Nanobody designs against Coemansia profilin: what each change does at the interface

The target is profilin from the fungus Coemansia, a member of a family of small proteins best known for binding actin. The binder is a nanobody, a single antibody domain that meets its target mainly through three loops, CDR1, CDR2 and CDR3. All structures here are predicted, and every judgement about binding is computed from how those predicted interfaces look; nothing has been measured.

Target sequence: MSEDKSWQTYVDNNLVGSTYISEAAIYGIKGGLWAKSEHYDHEDDLFEAIKKGFSDSEFILATGLRVRGEKYMTLNADDQEMKFKCGGKGIICAKTVQAIIITFHTDEVQPGNANNALGVIADYLRSVGF

Starting nanobody sequence: QVQLVESGGGLVQAGGSLRLSCGASGTDVNLDSTGWYRQASGKQRELVASINVLGATDYADSVKGRFTISRDNAKNTVYLQMNSLKPEDTAVYYCKAGRLLEGGSEAYWGQGTQVTVSS

Predicted starting complex, target first:
Amino acid sequence: MSEDKSWQTYVDNNLVGSTYISEAAIYGIKGGLWAKSEHYDHEDDLFEAIKKGFSDSEFILATGLRVRGEKYMTLNADDQEMKFKCGGKGIICAKTVQAIIITFHTDEVQPGNANNALGVIADYLRSVGF
Amino acid sequence: QVQLVESGGGLVQAGGSLRLSCGASGTDVNLDSTGWYRQASGKQRELVASINVLGATDYADSVKGRFTISRDNAKNTVYLQMNSLKPEDTAVYYCKAGRLLEGGSEAYWGQGTQVTVSS
């Protein structure tokens, strides 16, 4: 019997499939990749920087992120979500009870729509203890 | 402990319709992806349709346009509406639910319900 794909479905259908998110991944807060979109290909140092940012907003507000050679500036950060931009494109992250979700969006979408798509999933996971 | 309760199978003429139901009972566990698989005699079990708690769906190509999966979150029940049935749809239909775990998920299966489509 094939493995259940619950986490992968969230990435492929609810996040990327919303059309507002171009790449996404779900990690455990303790580490470990749970699911990722097909072309999400980022080093563990991206996850580690984002995880540190959730614990230390001063750090992430001062440093931003460097992804694929591009500097993303931190727009805001708290213990549950962070937003970054590089021109018209951006990164939006959510921390739930057990997971960190990292999403990318292109300049072809309004960032608020990407945020809403992520928020629906993050709120659900928080409500059920994930 | 999760128990999946299936109903709605039976014998139907080609071109007819059936509606399968799958209810989950027991504790409030992190059930998520719920769906239907079928196994015809002598064949491998195959995905028919699935739906997650947030409404994302997936369908086998062979049933697209004829079958519709839906979810009633208030009743914690998943339905498969099967229209324009063909003899090739004859199979045992199994409900499957995924339980969320840290970093993964595990599957629970119903006992299956027979659907027989006569010509």

Residues are numbered sequentially along each chain as shown. The site on profilin combines the start of the chain, from S2 through the helix carrying W7, Y10, N13 and N14, with a second helix carrying V120, I121 and Y124. K30, W34 and F130 lie at the edge. It is a mixed surface: aromatic and greasy in places, polar or charged in others.

In the starting design, the binder's L54 in CDR2 packs against the target's Y10, V120, I121 and Y124. Beside it, V53 packs on Y124, A56 on N13, and N52 hydrogen-bonds to N14. In CDR1, D32 hydrogen-bonds to Y10. CDR3 covers the rest: K96 and S105 meet D4, L100 packs on W7 and F130, E102 forms a salt bridge with K30 and packs on W34, and the backbones of L101 and G104 hydrogen-bond to W7.

The first design carries N52E/L101F/S105N. N52 hydrogen-bonds to the target's N14, L101 holds W7 through its backbone, and S105 packs on D4 and hydrogen-bonds to both its side chain and its backbone. This design ranks far lower than the start, which stays in place. The prediction settles on no trustworthy arrangement, so there are no new contacts to read. Three positions change together, and the loss cannot be assigned to any one of them.

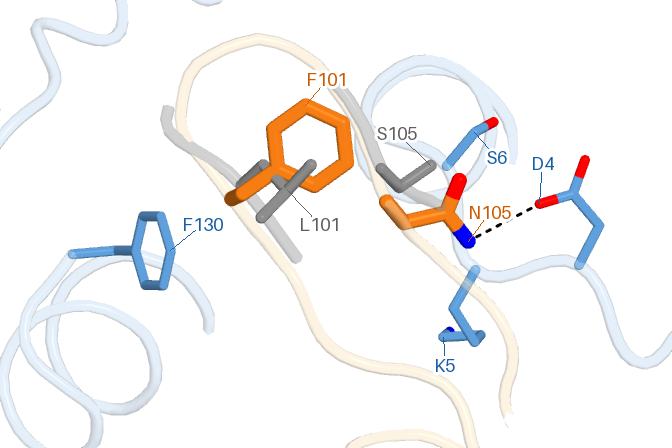
S105N and L101F in CDR3, with the old side chains in gray, the new ones in orange and the target's D4, K5, S6 and F130 in blue. Dashes in these pictures mark polar contacts in a single prediction; a bond that most other predictions lack is treated as absent in the text.

Next comes L31V/L54K/G103A, again on the starting design. L31 only grazes the target's Y124 and G103 lies lightly against W7 and W34, whereas L54 is buried among Y10, V120, I121 and Y124. The result ranks far lower, and once more the predicted pose is not reliable. A plausible reason is that L54K puts a positive charge into a largely greasy pocket, though the other two mutations are not separated from it.

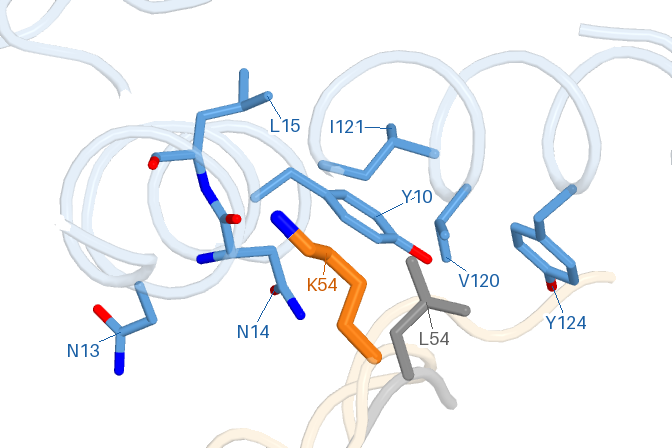
L54K laid onto the earlier design's pose, with the target's Y10, N13, N14, L15, V120, I121 and Y124.

L54N/A56H/S105D touches three contact points of the starting design: L54 in its pocket, A56 against the target's N13, and S105 on D4. It too ranks far lower, without a dependable pose. Asparagine is polar and smaller than leucine, so it probably fills the pocket poorly, and S105D sets a negative charge near the negative D4. Either could contribute, as could the bulkier histidine.

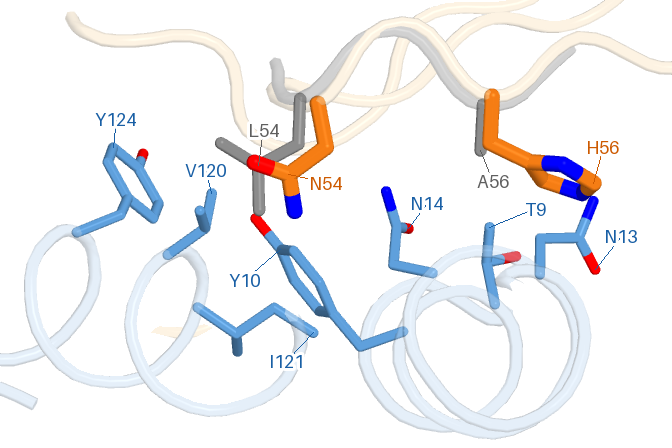
L54N and A56H in CDR2, laid onto the earlier design's pose, with the target's T9, Y10, N13, N14, V120, I121 and Y124.

G103W/G104Y changes two neighboring glycines in CDR3. In the starting design G103 makes only slight contact with the target's W7 and W34, while the backbone of G104 hydrogen-bonds to W7. The mutant ranks far lower, even though it has a readable pose with added contact: W103 packs on G32 and W34, Y104 packs on E3, and the backbone bond to W7 survives. What disappears is the salt bridge from the binder's E102 to the target's K30. Two large side chains probably displace the loop enough to cost that pairing.

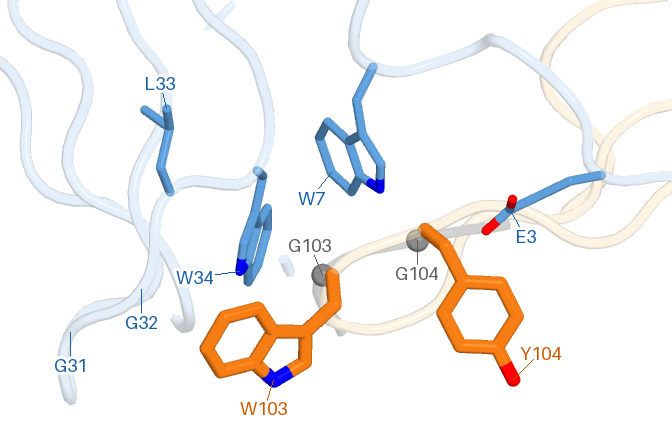
G103W and G104Y in CDR3, with the target's E3, W7, G31, G32, L33 and W34.

G103D tests the first of those glycines alone, still on the starting design, where it rests lightly near the target's W7 and W34. It ranks far lower. D103 finds no steady partner on the target, and although L54 now also packs on N14, the E102 salt bridge with K30 is lost again. With a single mutation, the drop belongs to this position. A likely reason is that a charged side chain gains little beside W34 and disturbs its neighbor E102.

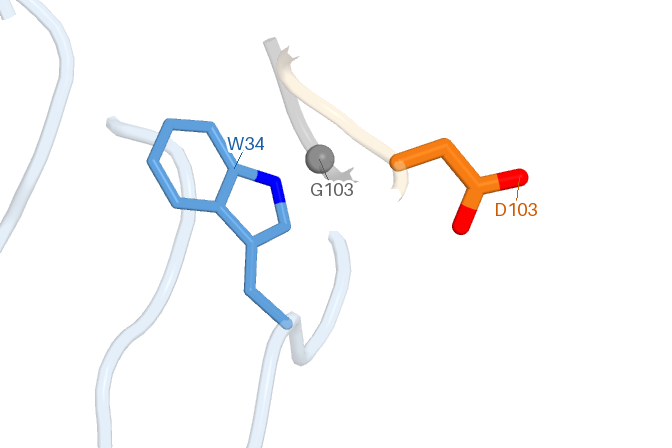
G103D in CDR3, with the target's W34.

V53S, also made alone on the starting design, replaces a CDR2 valine that packs on the target's Y124. This design ranks higher and becomes the best design so far. S53 still packs on Y124 and adds a hydrogen bond to it. Nearby, D32 now hydrogen-bonds to Y124, while N52 hydrogen-bonds to T9 and packs on Y10. The simplest inference is that a small polar side chain can use the tyrosine's hydroxyl, which valine cannot.

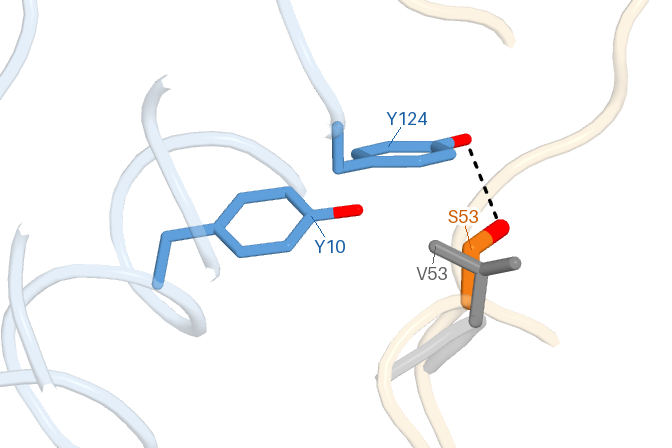
V53S in CDR2, with the target's Y10 and Y124.

With S53 carried forward, S105N/E106F returns to the end of CDR3. S105 packs on and hydrogen-bonds to the target's D4; E106 merely brushes it. The pair ranks far lower than the best design so far. N105 still packs on D4 but now bonds to its backbone, and F106 has no steady contact. S33 gains a bond to D4, yet N52 loses its bond to T9, K96 its salt bridge with D4, and L100 its packing on S6. The larger side chains probably unsettle the fit around D4, but the two effects are not separated.

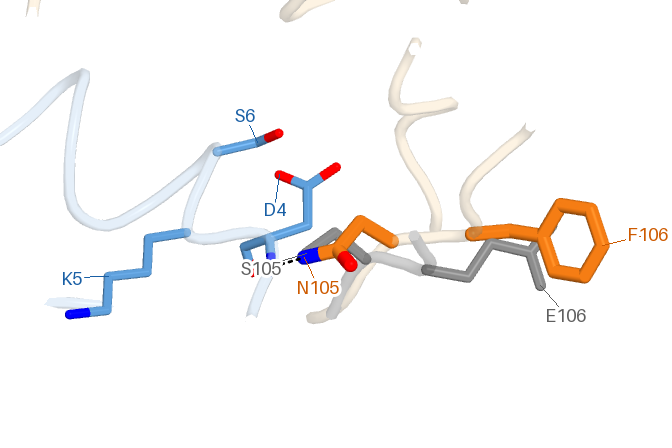
S105N and E106F in CDR3, with the target's D4, K5 and S6.

S53I/S105F/E106D alters the newly placed serine, which packs on and hydrogen-bonds to the target's Y124, together with S105 on D4 and the lightly touching E106. It ranks far lower. I53 keeps the packing on Y124 without the hydrogen bond, F105 packs on D4 and S6, and D106 contacts nothing steadily. Bonds from D32 to Y124 and from S33 to S6 also go. Isoleucine and phenylalanine cannot replace the side-chain hydrogen bonds that serine makes, which may explain part of the drop.

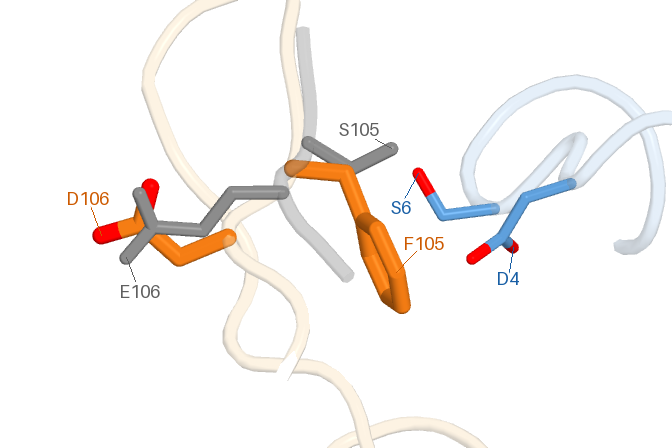
S105F and E106D in CDR3, with the target's D4 and S6.

S33E/G98V works on CDR1 and the start of CDR3. In the best design so far, S33 hydrogen-bonds to the target's S6, and G98 sits lightly near D4 and S6. The outcome is about level, so the mutations are not kept. E33 retains the bond to S6 and V98 packs on D4, while N30 reaches V128. Against that, N52 loses its bond to T9, L54 its packing on N14 and K96 its salt bridge with D4. Gains and losses seem roughly to cancel.

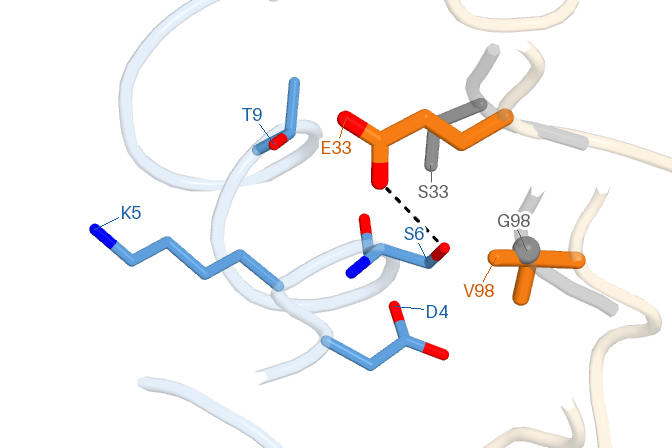
S33E and G98V, with the target's D4, K5, S6 and T9.

N30P/A56S/G98V combines a CDR1 residue with no steady contact, the A56 that packs on the target's N13, and the glycine near D4 and S6. This design ranks far lower. S56 and D58 both gain hydrogen bonds to N13, and V98 packs on D4, but N52 loses T9, L100 loses S6, and E102 loses its salt bridge with K30. Proline restricts the backbone, so N30P may reshape CDR1; the contacts do not prove it.

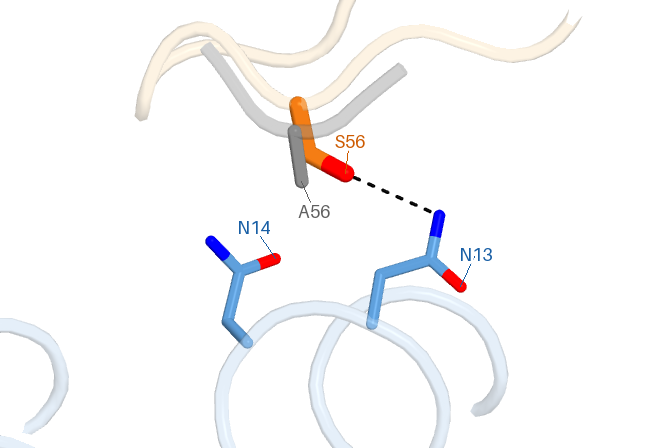
A56S in CDR2, with the target's N13 and N14.

G98D/L101T/E106V changes three CDR3 positions: G98 beside the target's D4 and S6, L101 with its backbone bond to W7, and E106 grazing D4. It ranks about the same as the best design so far, which therefore stands. D98 barely reaches S6, T101 keeps the backbone bond, and V106 has no steady contact. D58 gains a bond to N13 as L100 loses S6. The retained bond at 101 suggests that its side chain matters less than its backbone.

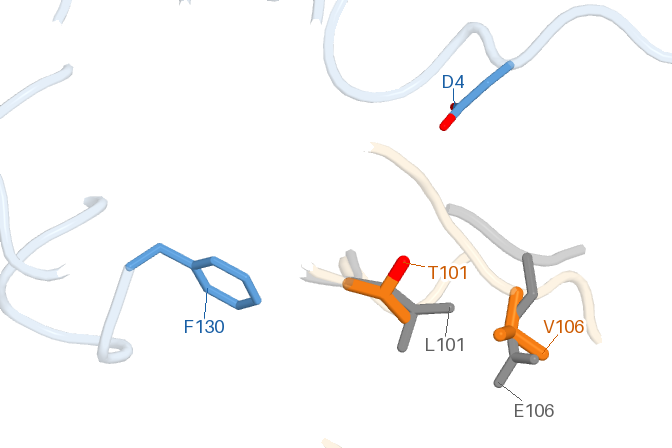
L101T and E106V in CDR3, with the target's D4 and F130.

S33Y/G98E revisits the two positions facing the target's first helix, where S33 hydrogen-bonds to S6 and G98 only skims D4 and S6. This design ranks higher and becomes the new best. Y33 packs on K5, S6 and T9. E98 packs on D4 and K5 and hydrogen-bonds to S6 and to the backbones of K5 and S6. It does so despite sitting close to the like-charged D4, and K96 gives up its salt bridge there. N30 and S53 also gain bonds, to Y124 and Y10. Larger side chains that reach this surface likely help, but the pair shares the credit.

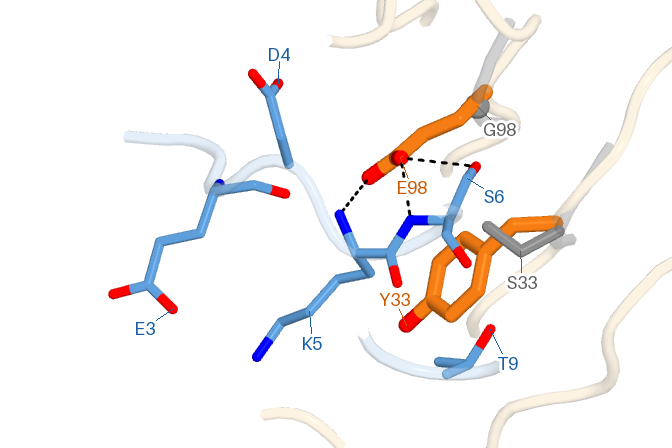
G98E and S33Y, with the target's E3, D4, K5, S6 and T9.

On that design, D32N/A56G/L101R changes one residue in each loop. D32 hydrogen-bonds to the target's Y124, A56 packs on N13, and the backbone of L101 bonds to W7. The combination ranks higher and is carried forward. N32 keeps its bond to Y124, G56 only grazes N13 and N14, and R101 keeps the backbone bond. The backbone of L54 now bonds to N14, though L54 no longer packs on V120 and N30 loses Y124. The smaller residue at 56 may let CDR2 sit closer, but the contacts do not show which mutation drives the gain.

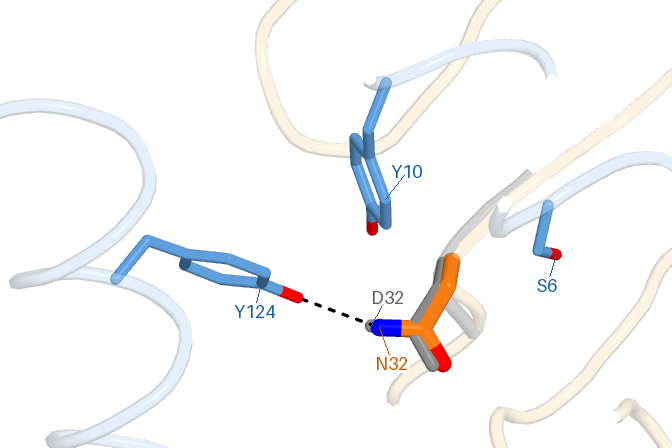
D32N in CDR1, with the target's S6, Y10 and Y124.

Y33E isolates the CDR1 tyrosine, which packs on the target's K5, S6 and T9. It ranks lower. E33 barely touches those same residues, and with it go the packing of N52 on T9 and of E98 on K5. Glutamate lacks the broad aromatic ring of tyrosine, which probably accounts for the thinner contact.

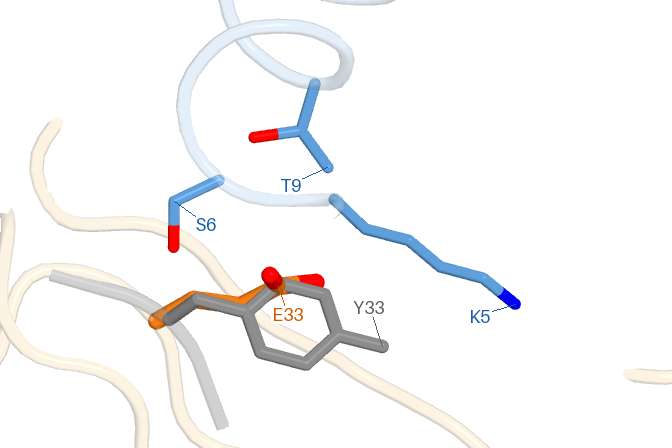
Y33E in CDR1, with the target's K5, S6 and T9.

G56P/G103S/G104D replaces three glycines: G56, grazing the target's N13 and N14; G103, near W7 and W34; and G104, bonded to W7 through its backbone. Again the design ranks lower. P56 packs on N13 and N14, S103 packs on W34, and D104 keeps the backbone bond, so local contact actually grows. However, N52 loses its packing on T9 and the backbone of L54 its bond to N14. Losing glycine's flexibility is a reasonable explanation, shared among three sites.

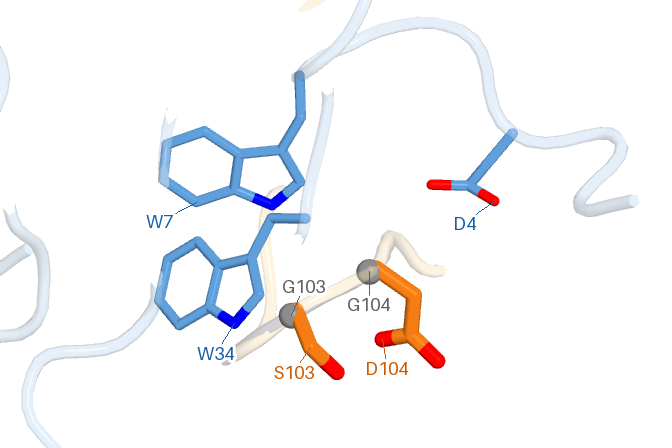
G104D and G103S in CDR3, with the target's D4, W7 and W34.

Y33P puts proline alone at the position where tyrosine packs on the target's K5, S6 and T9. The design ranks far lower. P33 packs on Y10 instead, L31 and D58 gain bonds to Y124 and T9, and L54 packs on V120. Yet N32 loses its bond to Y124, and E98 loses both its packing on D4 and its bond to the backbone of K5. Proline's small, rigid ring probably cannot cover the surface that tyrosine does.

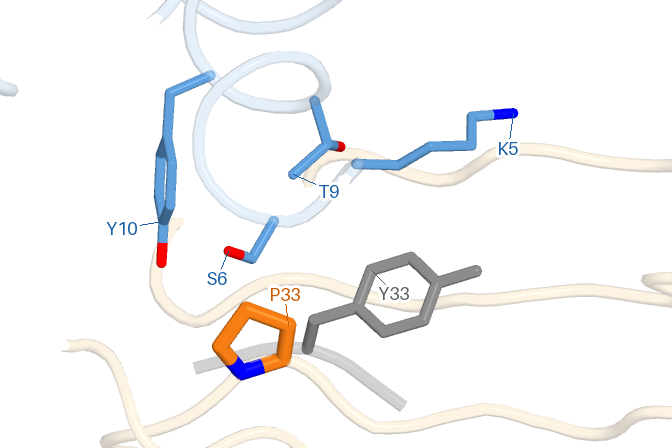
Y33P in CDR1, with the target's K5, S6, T9 and Y10.

T57S/R101K makes two conservative mutations: T57 lightly touches the target's N13, and the backbone of R101 bonds to W7. The design ranks about the same, so neither is adopted. S57 touches N13 just as lightly and K101 keeps the backbone bond, while L54 and L100 pick up packing on V120 and S6. Both swaps preserve the general chemistry of the original side chains, which fits the level result.

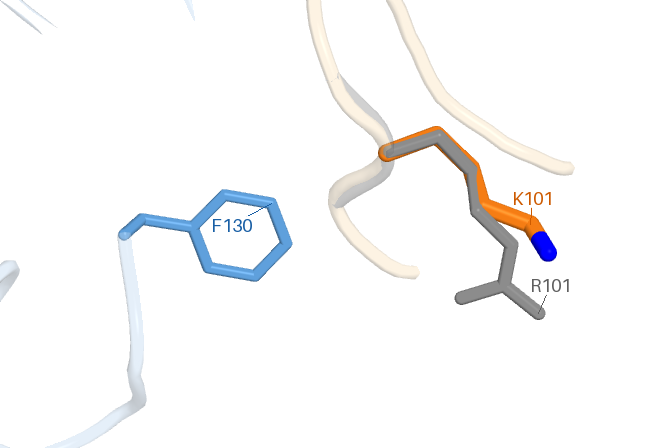
R101K in CDR3, with the target's F130.

The overall best is therefore the design that combines V53S, S33Y/G98E and D32N/A56G/L101R. It ranks far higher than the start, and its predicted interface is confident.

Final nanobody sequence: QVQLVESGGGLVQAGGSLRLSCGASGTDVNLNYTGWYRQASGKQRELVASINSLGGTDYADSVKGRFTISRDNAKNTVYLQMNSLKPEDTAVYYCKAERLREGGSEAYWGQGTQVTVSS

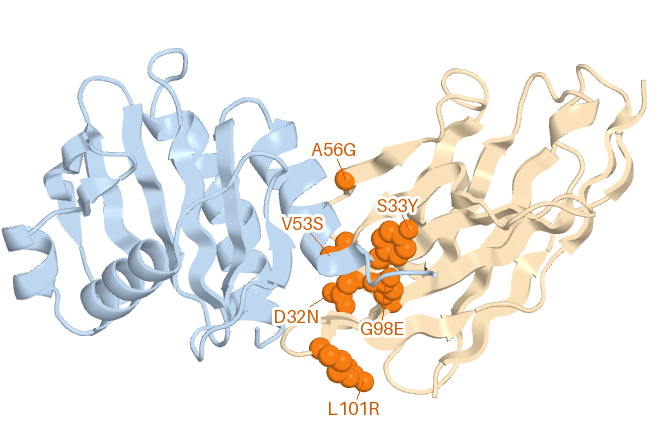
The whole final complex, with the target in pale blue, the binder in pale orange and the side chains that differ from the start as orange spheres.

For this target, the predictions favor a binder that pairs greasy packing with small, well-placed polar groups. Position 54 calls for leucine, set against Y10, I121 and Y124; lysine and asparagine there appear only in designs that fall far behind, though always with other mutations. Position 53 suits serine, which improves on valine by itself. Position 33 wants tyrosine over K5, S6 and T9: glutamate is worse and proline much worse when each is tested alone. Position 98 appears to favor glutamate, although its gain arrives together with Y33, and valine or aspartate brings no improvement in the combinations tried. At 32, asparagine can hold Y124 without a charge.

In CDR3, glycine at 103 is worth keeping, since aspartate alone is costly and larger replacements fare badly in company. Serine at 105 meets D4 well, and every design that replaces it drops far back, always alongside other changes. The backbones of 101 and 104 serve W7; the side chain at 101 seems fairly tolerant, as threonine and lysine appear in designs that hold level. E102 deserves protection, because the designs that lose its salt bridge with K30 all rank far lower, though that is an association rather than proof. Position 56 seems best kept small. The things to avoid are charge in the leucine pocket, bulk around the CDR3 glycines, and proline in CDR1. Extra contact in one spot is no guarantee of a better predicted interface if it costs established contacts elsewhere.